# Designing a nanobody against bacterial thioredoxin

A bulky tryptophan sits just ahead of the two active-site cysteines of bacterial thioredoxin, a small redox protein and the target here. The binder is a 119-residue nanobody.

Target sequence: MALQITDANFEELVNSGKPMVLDFWAEWCGPCRMVSPIIDELATEYEGRVTIGKMNVDENDDVVGRFGIRNIPTVLFFKDGKMVDKVVGATAKDKFVEKIEAMLK

Starting nanobody: QVQLQESGGGLVQSGGSLRLSCAASRNILDIDRMGWYRQAPGNQRELVASIFNDGSTKYVDSVKGRFTISRDIAENTVYLQMNSLNPEDTAVYYCKGNIGEGYTFYMYWGKGTQVTVSS

Co-folded model of the target and the binder:
Amino acid sequence: MALQITDANFEELVNSGKPMVLDFWAEWCGPCRMVSPIIDELATEYEGRVTIGKMNVDENDDVVGRFGIRNIPTVLFFKDGKMVDKVVGATAKDKFVEKIEAMLK
Amino acid sequence: QVQLQESGGGLVQSGGSLRLSCAASRNILDIDRMGWYRQAPGNQRELVASIFNDGSTKYVDSVKGRFTISRDIAENTVYLQMNSLNPEDTAVYYCKGNIGEGYTFYMYWGKGTQVTVSS
């Protein structure tokens, strides 16, 4: 299961020394339901190597504002504390895997 | 693109009532969800209530039974009726609208309206 990432723990997690994948979602967001199970699968598969979590945009504003999130679902990819890639909208698991593997090289 | 304008805030005594309004620049039946949020000084902005396109509503526990979200489709306006107010309800109240286009949703915020509840 993917971590719950919030405004309170984001800085610690993004600066942990591991790459990070962050899925922005809300309960009212239909397309988010297509991405969420993919993120949960990836969190299990990359446990210990990549921090993979979700942020509820109805409960958090600071990170949402900081990265200009205007659409959901959006998935951000972080390496060395910096955003390095972004996927907007629903997409297939293989695209996420491709981007995660790029961060691990 | 949606513009949202809140009104109806002000100063009220504990136990009193206020009704907030959020006027939308487009037909609210085309907006998938509208919601009220509040932010007290030094705190994170929090959800208060939502109304969905189909008219269904959701509330956070702290306001259930005291606050009612509603809409007037002809006026393109969403309301928050706030009853039995107490000082902990003091905050800037924001209106938020969410619109889906294709596989993504867009989020639009109002500028906020201040509600101050005196003891």

Numbering runs sequentially along each chain, without an antibody numbering scheme. All structures and binding effects are computed, so they are plausible estimates rather than measurements.

Each candidate changes the nanobody and is compared with the baseline, the best design so far. The initial baseline is the starting nanobody, which has no reliable placement on the target.

## 1. Positions 98 and 104

What follows from N to L at position 98 and T to S at position 104, both in CDR3?

The pair is predicted to impair binding. One change removes a polar amide and the other a methyl group, but without a dependable pose neither can be blamed.

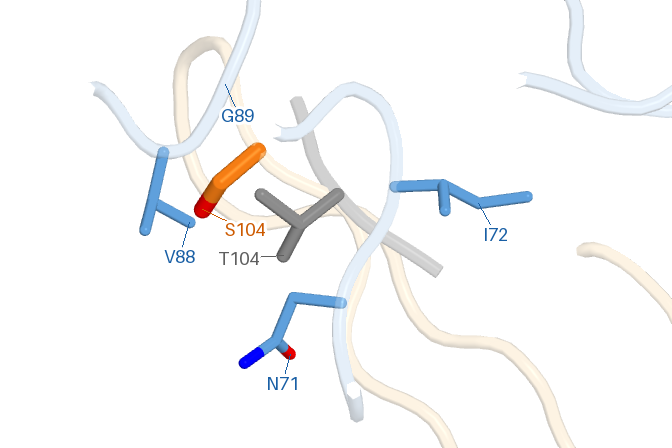
T to S at position 104 with target N71, I72, V88 and G89; close-ups show old side chains in gray, new ones in orange and target residues in blue. These views use one predicted model apiece and draw its polar contacts as dashes; the text counts only contacts that most of the models share.

## 2. Positions 33 and 107

How does the nanobody fare with R to V at position 33 in CDR1 and M to V at position 107 in CDR3?

Predicted binding is about the same, so the baseline stays. Two long side chains become short and branched, and the placement remains uncertain.

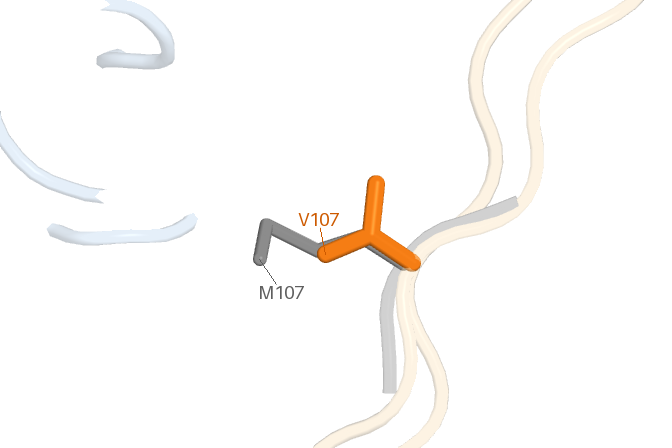
M to V at position 107, old binder overlaid on the new pose, with no target residue near enough to draw.

## 3. Position 104

What does T to I at position 104 do?

It leaves predicted binding essentially unchanged and is not kept. Isoleucine preserves the branching and drops the hydroxyl, with no trustworthy contacts before or after.

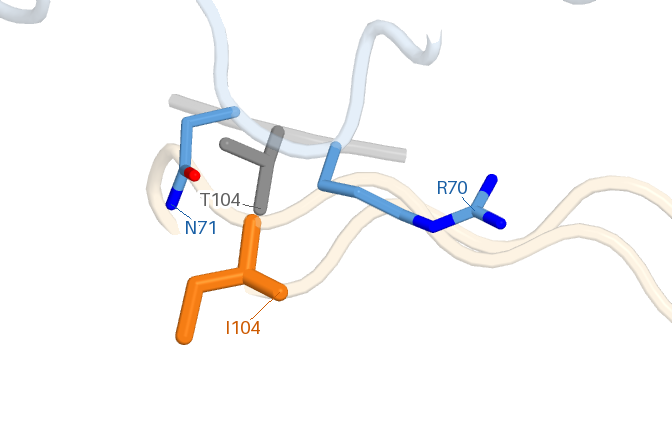
T to I at position 104 with target R70 and N71, old binder overlaid on the new pose.

## 4. Positions 98 and 103

What about N to R at position 98 with Y to R at position 103?

Together they are predicted to impair binding. CDR3 gains two positive charges and loses a ring, but the unresolved pose offers no explanation.

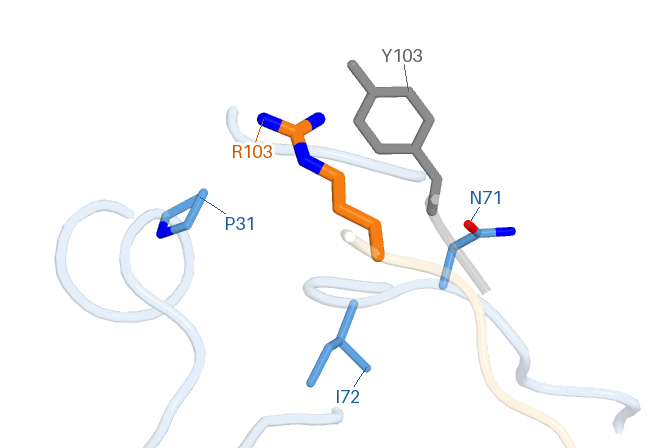
Y to R at position 103 with target P31, N71 and I72, old binder overlaid on the new pose.

## 5. Position 33

What is the effect of R to F at position 33?

Impaired binding is predicted. A flexible, charged side chain becomes a rigid ring, though neither has an identifiable partner on the target.

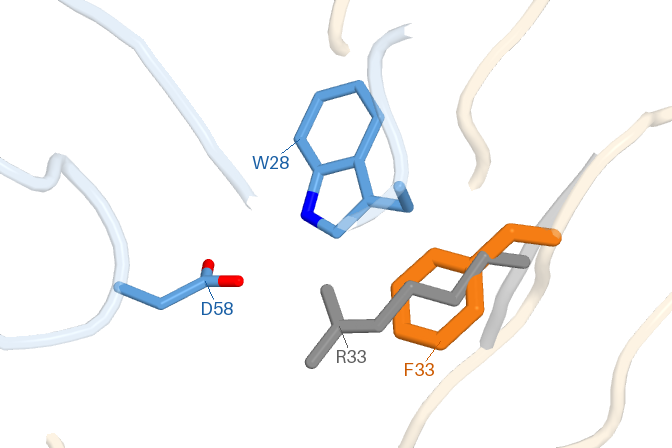
R to F at position 33 with target W28 and D58.

## 6. Positions 104 and 106

What comes of T to R at position 104 and Y to D at position 106?

Predicted binding hardly moves, and the baseline stands. Adding these opposite charges to CDR3 does not settle the nanobody on the target.

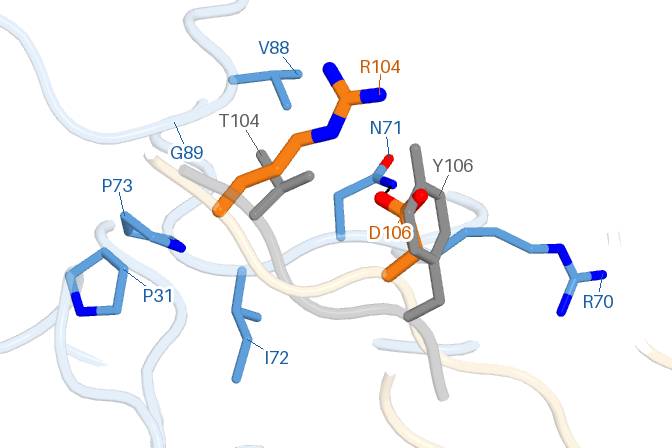
T to R at position 104 and Y to D at position 106 with target P31, R70 to P73, V88 and G89.

## 7. Position 96

How does K to W at position 96, at the base of CDR3, turn out?

This candidate is predicted to impair binding. It trades charge for aromatic bulk, and the pose is too uncertain to say which matters.

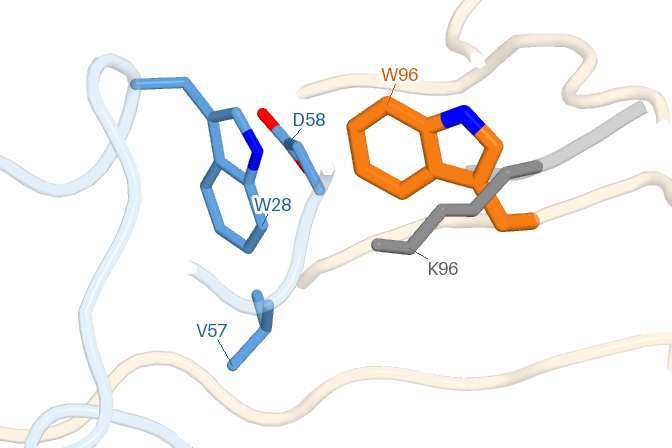
K to W at position 96 with target W28, V57 and D58.

## 8. Position 103

What happens with Y to I at position 103?

No real difference in binding is predicted, and tyrosine stays. A smaller nonpolar side chain seems tolerable while the nanobody lacks a defined placement.

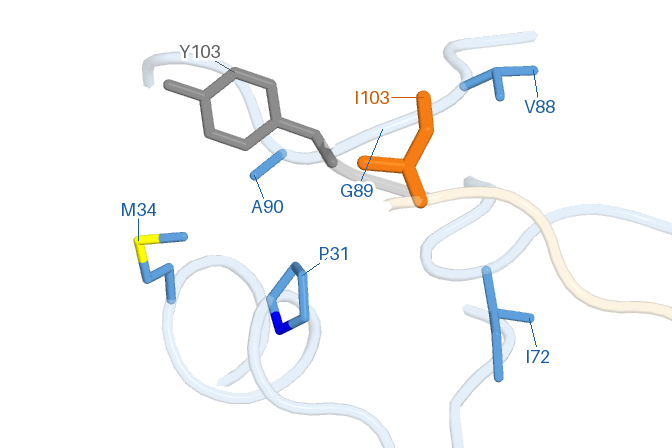
Y to I at position 103 with target P31, M34, I72 and V88 to A90.

## 9. Position 107

Where does M to Q at position 107 lead?

The change is predicted to impair binding. Glutamine is similar in length but more polar, and there are no reliable contacts to explain the loss.

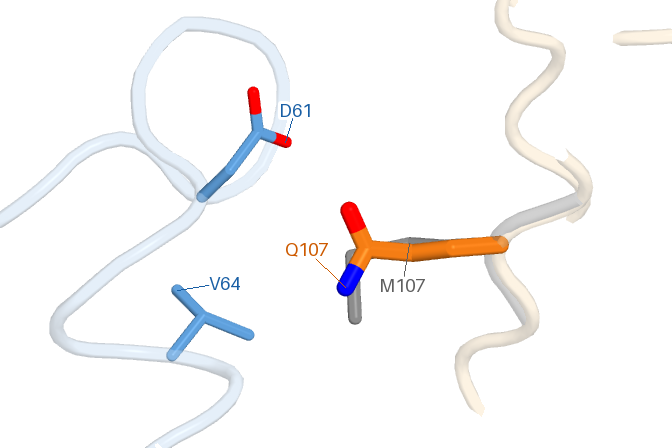
M to Q at position 107 with target D61 and V64, old binder overlaid on the new pose.

## 10. Position 96

What does K to P at position 96 bring?

It is predicted to impair binding. Both proline and tryptophan remove the lysine's charge, a possible common cause that these uncertain poses cannot confirm.

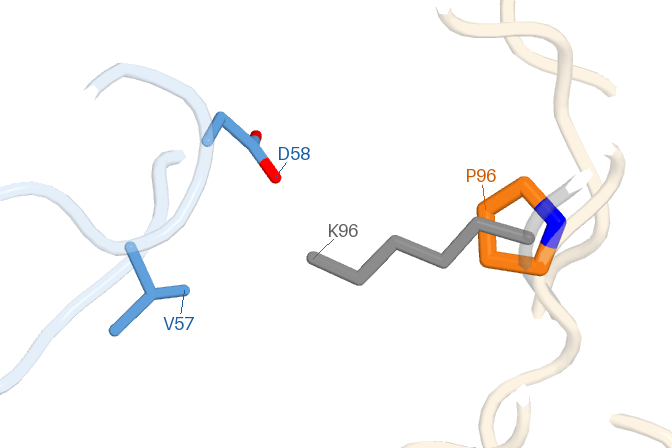
K to P at position 96 with target V57 and D58.

## 11. Positions 33 and 105

What results from R to K at position 33 and F to G at position 105 in CDR3?

The prediction is impaired binding. The first change keeps a charge and the second removes a whole side chain. With the pose unresolved, their effects cannot be separated.

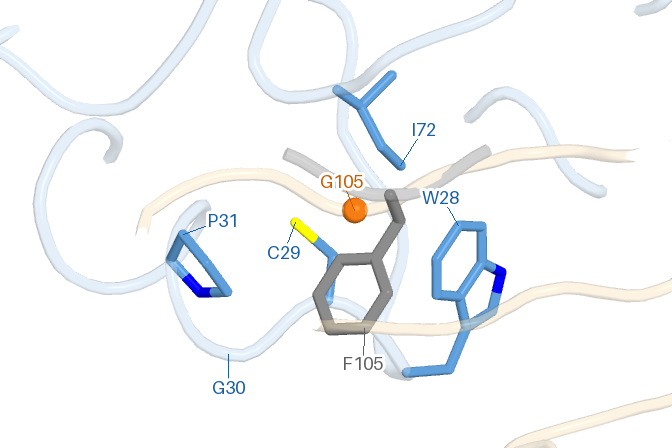
F to G at position 105 with target W28 to P31 and I72.

## 12. Position 100

How does G to L at position 100 in CDR3 compare?

It is predicted to improve binding and becomes the baseline. The nanobody now adopts a defined pose, with its L100 against target P31. Leucine supplies nonpolar surface and restricts a flexible backbone, and either could help the loop settle.

In this pose, binder F105 touches target W28, C29 and P31 and makes a backbone hydrogen bond with I72. Binder K96 forms a salt bridge with target D58.

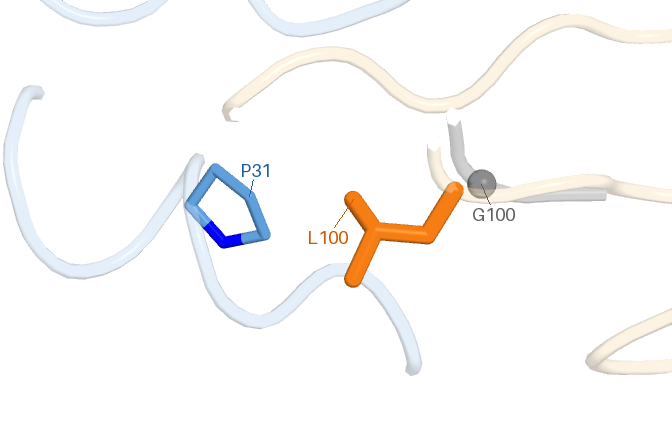
G to L at position 100 with target P31.

## 13. Positions 105 and 107

What follows from F to Y at position 105 and M to S at position 107?

The pair is predicted to improve binding greatly, and both changes carry forward. The pose shifts. Binder Y105 keeps target W28 but exchanges C29 and P31 for V57, N71 and I72, while its backbone hydrogen bond moves from I72 to R70. Binder M107 had held that bond to R70 and rested against W28, I69 and R70; S107 has no lasting target contact.

Elsewhere, binder D32 meets target W28, and binder R33 replaces K96 as the salt-bridge partner of target D58. Binder Y37 loses a hydrogen bond to target D58, and binder Y103 leaves target M34. The gain plausibly reflects this new alignment of CDR3, and neither change can be credited alone.

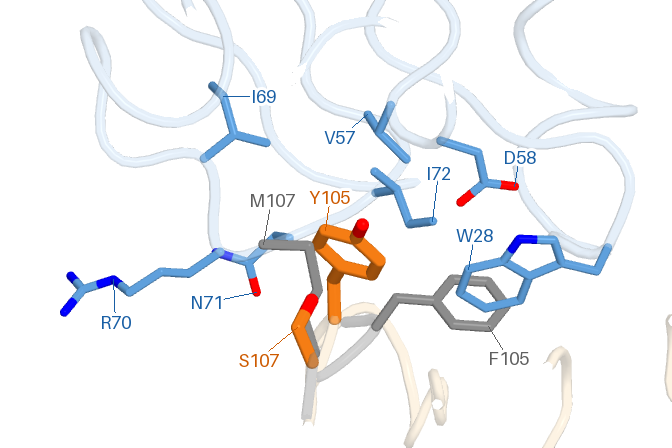
F to Y at position 105 and M to S at position 107 with target W28, V57, D58 and I69 to I72, old binder overlaid on the new pose.

## 14. Position 105

What does Y to I at position 105 do?

Improved binding is predicted, making this the baseline. Binder I105 retains target W28, N71, I72 and the backbone bond to R70. It gives up V57 and now also packs against R70, while binder L100 loses target P31.

An aromatic ring is evidently unnecessary here. Isoleucine may fit more snugly, and its branching favors the extended shape suited to backbone pairing.

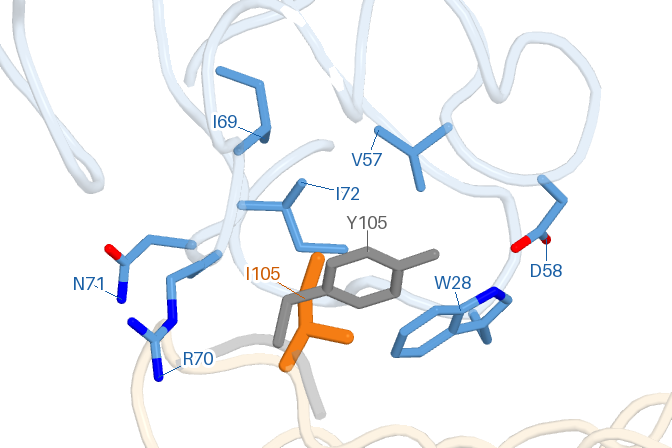
Y to I at position 105 with target W28, V57, D58 and I69 to I72.

## 15. Position 103

What is the effect of Y to E at position 103?

The change is predicted to impair binding and is dropped. Both side chains lie against target P31 and G89, and both residues hydrogen bond to the backbones of I72 and A90, so the contacts alone do not explain it. A charge may be costly beside this largely nonpolar patch, which would fit the earlier tolerance of isoleucine.

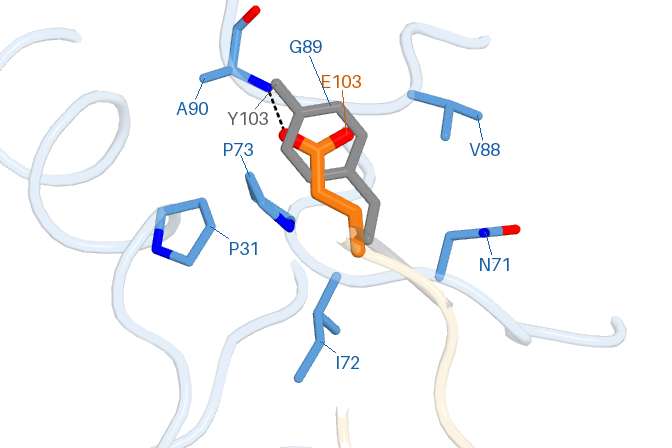
Y to E at position 103 with target P31, N71 to P73 and V88 to A90.

## 16. Position 33

How does R to P at position 33 fare?

It is predicted to impair binding severely. Binder P33 still touches target W28, but the packing and salt bridge with D58 vanish. Binder D32 also loses target W28, binder Y37 its bond to the backbone of target D58, and binder L100 its contact with target I72.

In this pose, the lost charge pair probably matters, and proline may also distort CDR1. Valine's apparent tolerance here came alongside another change, before any pose was established.

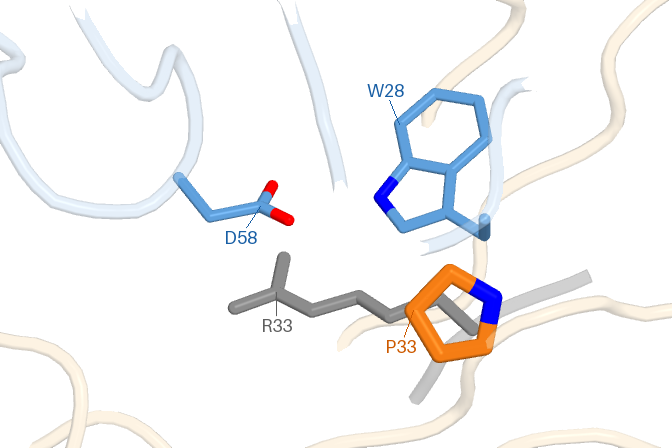
R to P at position 33 with target W28 and D58.

## What this target wants

Candidate 14 is the best design, carrying G to L at position 100, F to I at position 105 and M to S at position 107. Its modelled interface is well defined, and it is predicted to bind far better than the start.

Final sequence: QVQLQESGGGLVQSGGSLRLSCAASRNILDIDRMGWYRQAPGNQRELVASIFNDGSTKYVDSVKGRFTISRDIAENTVYLQMNSLNPEDTAVYYCKGNILEGYTIYSYWGKGTQVTVSS

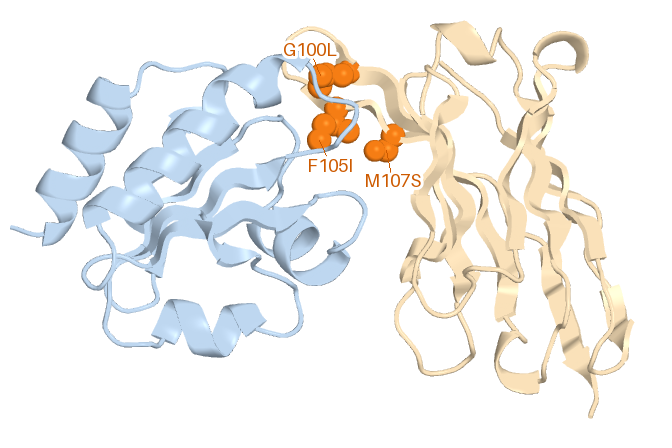
The whole final complex, with the target pale blue, the binder pale orange and side chains that differ from the start as orange spheres.

The predictions favor surrounding target W28, here with binder D32, R33, F52, N98, L100 and I105. Positions 100 and 105 suit branched nonpolar side chains, which also reach target I72. Serine at 107 belongs to the favored pose without making steady contact.

CDR3 lies along the target through backbone bonds from binder Y103 to I72 and from binder I105 to R70, while binder T104 hydrogen bonds to N71. Position 103 favors an uncharged side chain that covers target P31 and G89.

The target's acidic residues pair with positive or polar groups: binder R33 with D58, binder K58 with E27 and E59, and framework Q44 with D62. Framework Y37 adds a bond to the backbone of target D58. Of these binder positions, only 33 is tested.

The predictions argue most clearly against proline at 33 and glutamate at 103. Phenylalanine at 33, tryptophan or proline at 96 and glutamine at 107 are also disfavored, though only in a nanobody with no settled pose.